# Refining a minibinder against amidophosphoribosyltransferase

The target was a protein annotated as amidophosphoribosyltransferase, possibly a single domain of it, from an unclassified Candidatus Arthromitus.

Target sequence: MGKWSKKILDLIYPNLNLCVSCYEKIDDKFICHECMRDIKFNEDFNRVDFNDFHAYNACYYFGTMKNIIYNFKIHKDFRSGEYLSIILNSYIKKLNIKIDYLSYVPRDRNKIKKEGFDQSHYLTKTLSKSLDIPYIKLLYCIGKKHDQKKLDISERTVNIKDKFFINKHVDLSMLRNKKVLIIDDVATTYSTLNEVCGIIKKSTFEMDLSVLTIAKTLI

Starting binder, 67 residues in three helices: SLLEQLKKIKKKIDKALDNEDNEEEFQKQLREIFKEFIKILDSSDEPPSEEEMELIKEIVYMFYGYL

The two are predicted to dock like this:
Amino acid sequence: MGKWSKKILDLIYPNLNLCVSCYEKIDDKFICHECMRDIKFNEDFNRVDFNDFHAYNACYYFGTMKNIIYNFKIHKDFRSGEYLSIILNSYIKKLNIKIDYLSYVPRDRNKIKKEGFDQSHYLTKTLSKSLDIPYIKLLYCIGKKHDQKKLDISERTVNIKDKFFINKHVDLSMLRNKKVLIIDDVATTYSTLNEVCGIIKKSTFEMDLSVLTIAKTLI
Amino acid sequence: SLLEQLKKIKKKIDKALDNEDNEEEFQKQLREIFKEFIKILDSSDEPPSEEEMELIKEIVYMFYGYL
């Protein structure tokens, strides 16, 4: 890497020792003690069972977890992403279930073009390495195209909502009788998870599906 | 001209994303685009403008997210 490329990368991602939640200077690698104490973990490993999948969550979506997720998604702070991956890794190891493959809920391709990358993909790839479990892109998502004006007969139009499609580059027959853990970043509704898992189950017969969300909204 | 070269890089990334469901080919395309991006940055004699720096950040986020 040459002089200019290294200088530019150092300006975008300086090596600063800041809390991934509050950005205060810290001695620890990722998070200050106050922010760490604010994280509410799902210590009971409770799950919610649906017809097509089992739903788990590592944490709850408020306070520190909300900040870390915001910093990863909005500020593109990959130290926040690394820390989220560590949380997920620890939770999965303690959950102690058999996992044959990892996958993820894909982000809308058009949003990736506008806003950067797919956070669930990043977390899943990172987890795949740290857990030594292969990952597979089972689905892709093509963007919303919705507007009441575009439903008007004078124009348009095609009304395309967020749609999930089976990835034709994957041989789904290899997933028969396999255990798949799907990673999702935050607050995906159970309605969306039912849709995603329903599509997968219709295509892949007798697989065991679970979904792990980083942070679940409290009710 | 740096701005125009960066816009061409962004267009190449966007075109590669149309094929992101083919992960092996997508990764290969991104690595090739990354090499071209580094060459462009290293061949520039002047610091990037504000507009150029914003586009550089967008491009870098894509590479950090996928590579």

The site on the target took in a largely hydrophobic N-terminal stretch (W4, I8, I12, Y13), nearby K76 and F78, and a helix presenting I112 between the basic R109 and K113. It continued through G116, F117, H121 and K125 to K137, Y140 and H169.

All structures and changes in binding were computed, not measured. Each round made replacements in the best design so far and was judged against it.

## Round 1

L17→S/D21→Y gave a far poorer predicted binder. L17, in the binder's first helix, had rested against target I112 and K113, while D21, in the following loop, formed a salt bridge with target R109. The variant could not be placed reliably, so the loss of these interactions was only a plausible explanation.

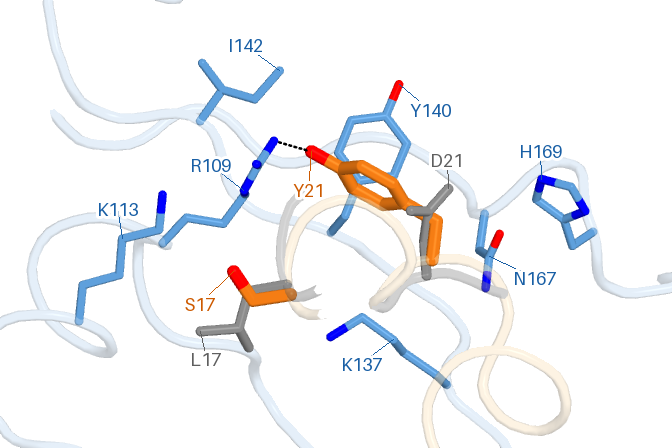
L17→S/D21→Y near target R109, K113 and Y140, with old side chains gray, new ones orange and target residues blue. Dashes in these pictures mark polar contacts in a single prediction; the text follows the consensus of the predictions, so the two can differ.

## Round 2

L17→R/E23→Y was predicted to be strongly deleterious. R17 reached the backbone of target G116 but left I112, and binder K10 and D18 lost their bonds to target K113. In the second helix, Y23 kept the glutamate's hydrogen bonds to target H121 and Y135. Suspicion therefore fell on the positive charge placed beside an already basic helix.

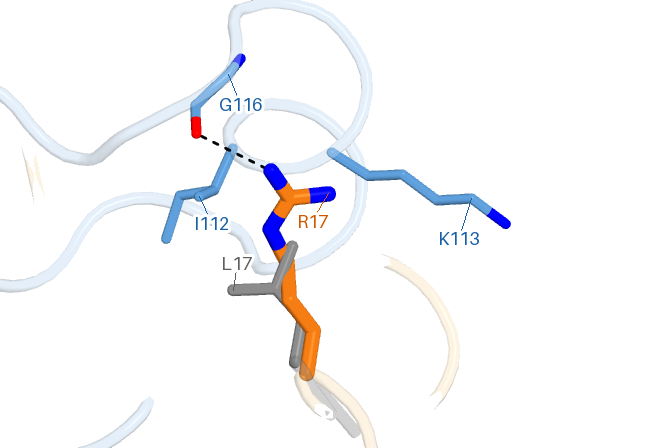
L17→R beside target I112, K113 and G116.

## Round 3

With E20→Q/E23→R, predicted binding was much weaker. Binder loop residue E20 had formed salt bridges with target R109 and K137, whereas glutamine offered only a hydrogen bond to K137. R23 stayed on target Y135 but lost H121. Removing two acids and adding a base probably suited this positive surface poorly.

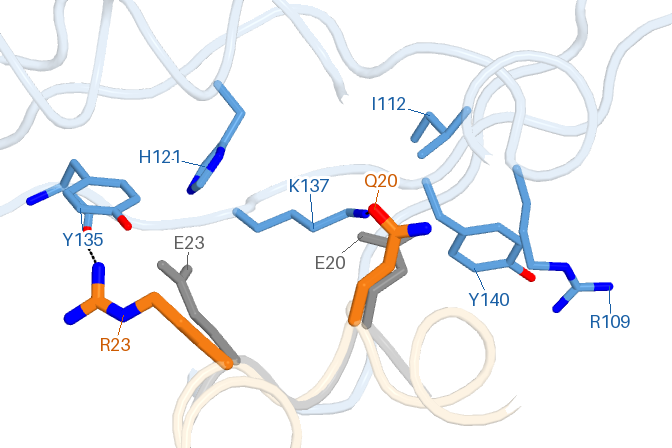
E20→Q/E23→R with target R109, H121, Y135 and K137.

## Round 4

E46→A/L67→I was predicted to be neutral and was not kept. E46, in the binder's second loop, had only grazed target W4, and alanine found no steady partner. At the C-terminus, I67 hydrogen-bonded to target K125 through its backbone, which needs no particular side chain.

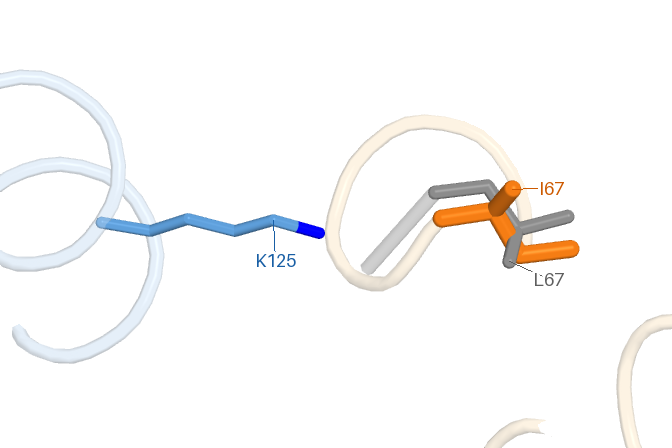
L67→I next to target K125.

## Round 5

The calculation strongly disfavored D21→N/G65→W. Asparagine preserved the backbone hydrogen bond to target N167 but gave up the salt bridge to R109. In the third helix, W65 lay against target F72, K76, F78, F117 and Y122, a patch the glycine had at most brushed. Either these contacts failed to repay the lost charge, or the bulky ring was itself a burden.

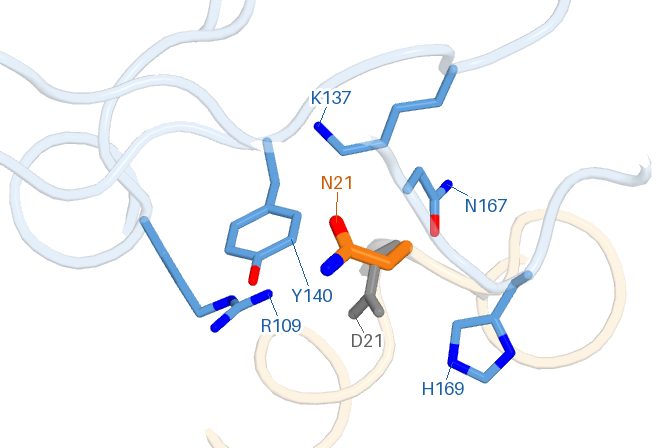
D21→N among target R109, Y140, N167 and H169.

## Round 6

P47→E/M62→Y produced a better predicted binder, which became the best design so far. In the second loop, E47 traded proline's contact with target W4 for a salt bridge to K7. In the third helix, Y62 retained methionine's contacts with target I112 and G116 and added hydrogen bonds to the backbone of I112 and K113. Tyrosine combines a packing surface with a hydroxyl, but either replacement could have supplied the gain.

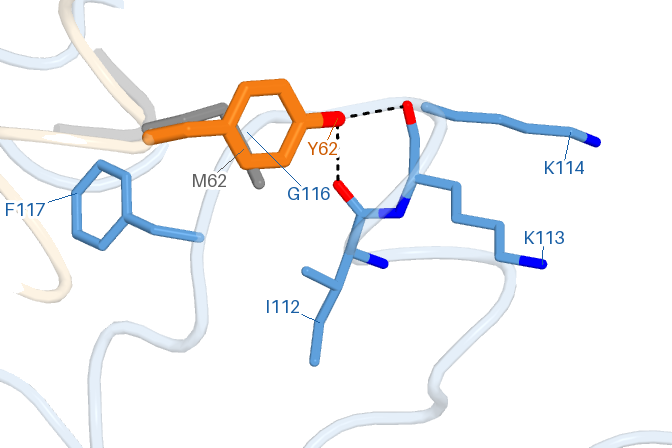
M62→Y beside target I112, K113 and G116.

## Round 7

L17→Q/G65→Y left the design much less likely to bind, by the model. Q17 still touched target I112 but lost R109 and K113, and binder K10 and D18 also shed hydrogen bonds to that helix. Y65 reached the target's aromatic cluster of F72, F78, F117 and Y122. As in round 5, a ring there accompanied losses around target R109, so its own effect was unresolved.

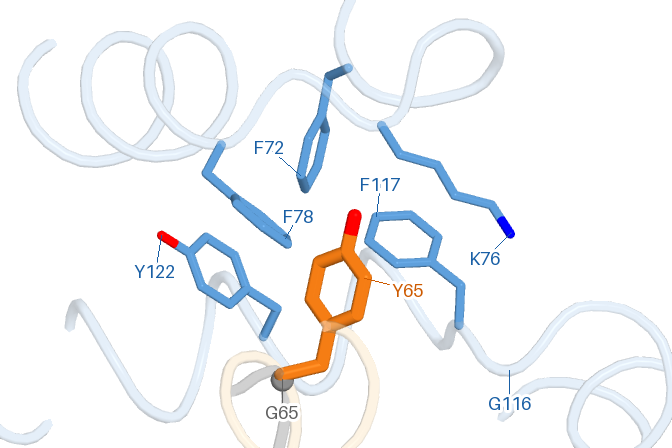
G65→Y among target F72, F78, F117 and Y122.

## Round 8

Predicted binding was weaker after Y64→E/L67→F. In the third helix, E64 kept tyrosine's contacts with target I12, Y13 and F78, but a carboxylate is costly to desolvate among such nonpolar neighbors, which may have mattered. F67 made only a backbone hydrogen bond to target K125, while binder Y66 lost its bonds to target D118 and K125.

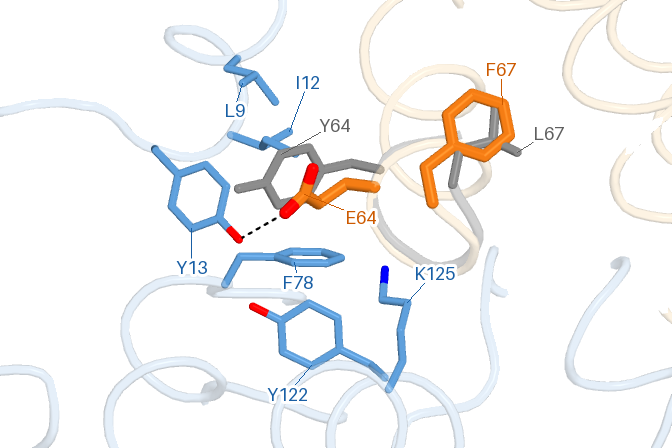
Y64→E/L67→F with target I12, Y13, F78 and K125.

## Round 9

Y62→T/Y64→F left predicted binding about the same and was not carried forward. F64 covered target I12, Y13 and F78 without the hydrogen bond to Y13, suggesting that the ring mattered more than the hydroxyl. T62 lost target I112 and K113 but hydrogen-bonded to the backbone of G116, perhaps in compensation.

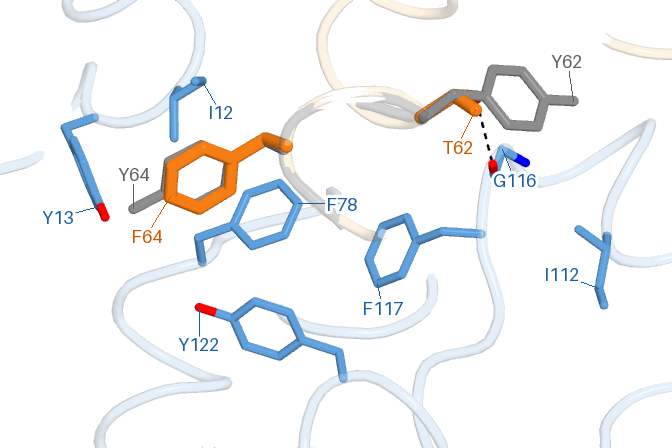
Y62→T/Y64→F near target Y13, F78, I112 and G116.

## Round 10

N22→D/E23→R was disfavored by the calculation. Loop residue D22 touched target H169 just as asparagine had. R23 moved from target K137 to hydrogen-bond with Y135, while binder E20 lost its salt bridge to target R109. As in round 3, arginine at 23 came with a disturbed acidic loop, though neither round isolated it.

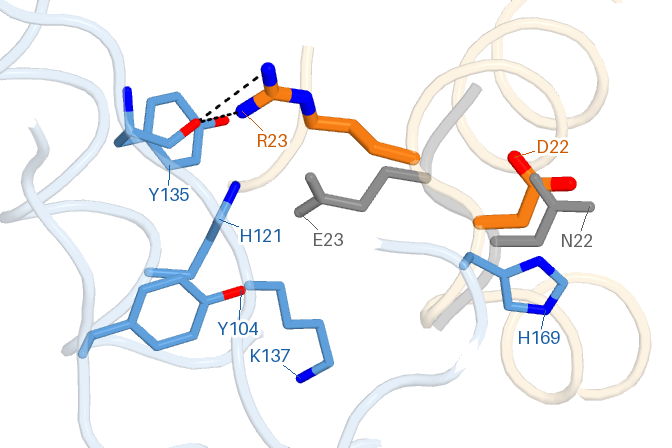
N22→D/E23→R with target Y135, K137 and H169.

## Round 11

D21→I/E23→Q made a poorer predicted binder. I21 sat against target Y140, N167 and H169 but could not pair with R109, and Q23 simply kept the contact with target K137. The missing salt bridge was the likeliest cost, and extra nonpolar surface apparently did not cover it.

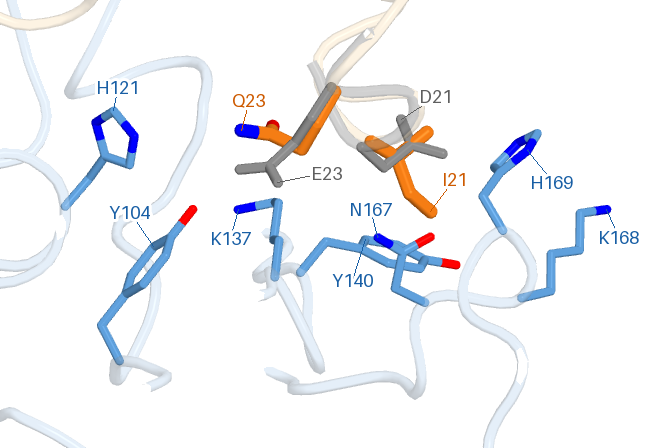
D21→I/E23→Q near target K137, Y140, N167 and H169.

## Round 12

D14→I/L17→E was predicted to be highly deleterious. Both first-helix positions lost their contact with target K113, leaving I14 just within reach of target K144 and E17 skimming R109. The salt bridge from binder D18 to target K113 also went. Despite the positive charges nearby, position 17 seemed to need a hydrophobic side chain for target I112.

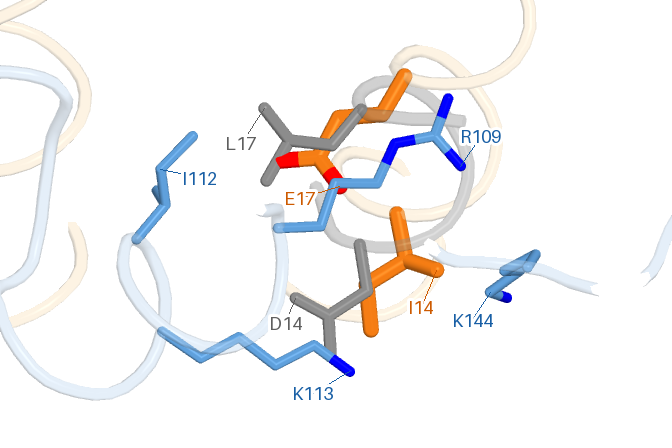
D14→I/L17→E with target R109, I112, K113 and K144.

## Round 13

With L17→I/S44→N, predicted binding was stronger, and both replacements were kept. I17 gave up leucine's backbone hydrogen bond to target R109 but nestled against that residue as well as I112 and K113. Loop position 44 had no steady target contact before or after. The gain thus plausibly came from isoleucine fitting the aliphatic parts of those side chains, although it was not tested alone.

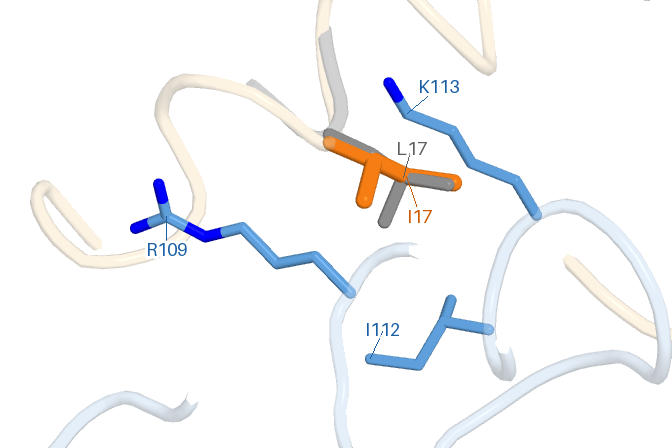
L17→I beside target R109, I112 and K113.

## Round 14

V60→S/Y61→D was predicted to be beneficial and was carried forward. In the third helix, S60 exchanged valine's contacts with target I8 and I12 for one with Y13. D61 lost target F78, stayed against K76 and hydrogen-bonded to Y13 through both side chain and backbone. Those bonds, and an acid near a lysine, may have outweighed the lost hydrophobic contact, though the binder's second helix also shifted its contacts from target W4 toward S5.

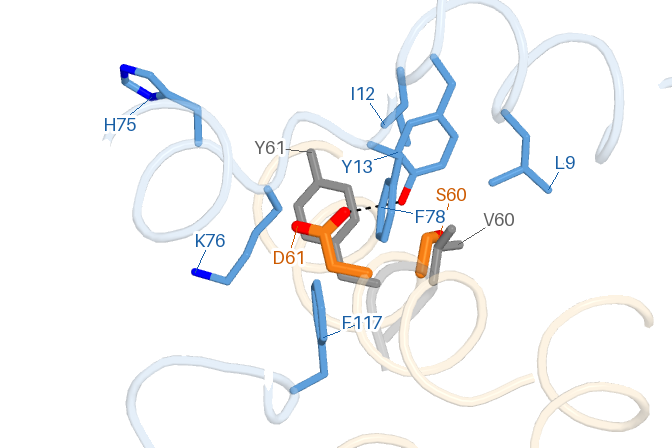
V60→S/Y61→D among target I12, Y13, K76 and F78.

## Round 15

E47→R/Y66→L made binding far less likely, by the model. Position 47 by now only brushed target W4, with either side chain. Near the end of the third helix, L66 still reached target I112 and F117 but lost H121 and the hydrogen bond to the backbone of D118. That pointed to the loss of tyrosine's reach and hydroxyl as the main cost.

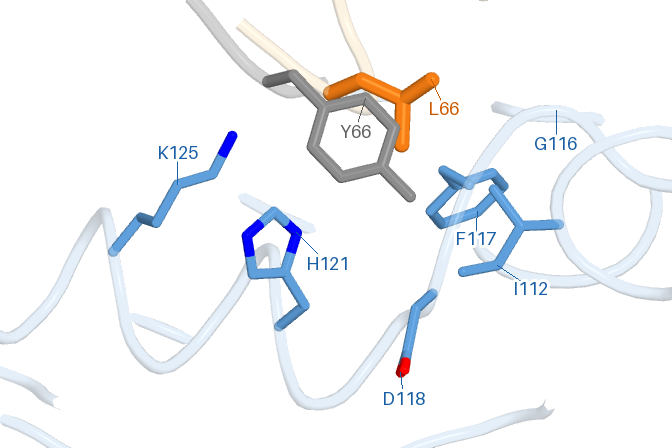
Y66→L with target I112, F117, D118 and H121.

## Round 16

Y62→A/Y64→Q weakened predicted binding. A62 touched only target G116 and, unlike tyrosine or threonine, had no hydroxyl to offer the target backbone. Q64 held on to target F78 but lost Y13. Both replacements thinned the third helix's contacts, and their shares could not be separated.

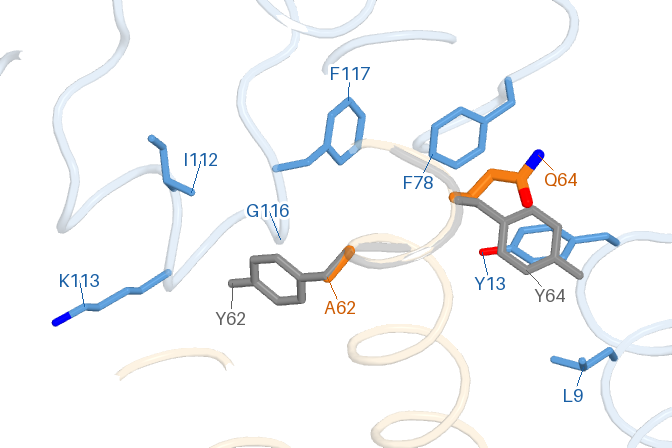
Y62→A/Y64→Q near target Y13, F78, I112 and G116.

## The final design

The best design overall came from round 14 and was a far better predicted binder than the start, with a confidently modelled interface. It carried L17→I/S44→N/P47→E/V60→S/Y61→D/M62→Y.

Final sequence: SLLEQLKKIKKKIDKAIDNEDNEEEFQKQLREIFKEFIKILDSNDEEPSEEEMELIKEISDYFYGYL

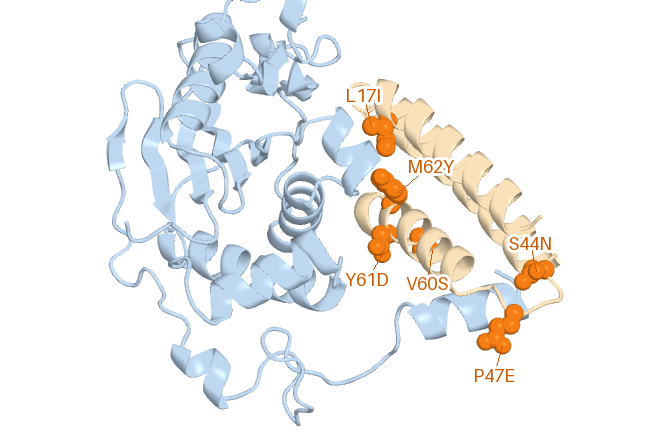
The final complex, with the target pale blue, the binder pale orange and side chains that differ from the start as orange spheres.

## What this target wants from a binder

Because replacements came in pairs, preferences at single positions remained inferences. Against the target's R109–K113 helix, the predictions favored a branched hydrophobic residue at binder position 17, with acids at 18, 20 and 21 to pair with target R109, K113 and K137.

In the binder's third helix, they favored tyrosine at 66, reaching target D118 and H121, and an aromatic ring at 64 against target Y13 and F78. Position 62 did best with a side chain able to hydrogen-bond to the target backbone, and serine and aspartate together suited 60 and 61 beside target Y13. Binder I38, L41, M53 and I56 supplied hydrophobic contact with the target's N-terminal helix but were never varied.

The predictions disfavored designs with a polar or charged residue at 17 or a nonaromatic polar one at 64, those without the acids at 20, 21 or 23, and the one with leucine at 66. Large rings at 65 added contacts yet appeared only in much poorer predicted binders, so more contact alone was an unreliable guide.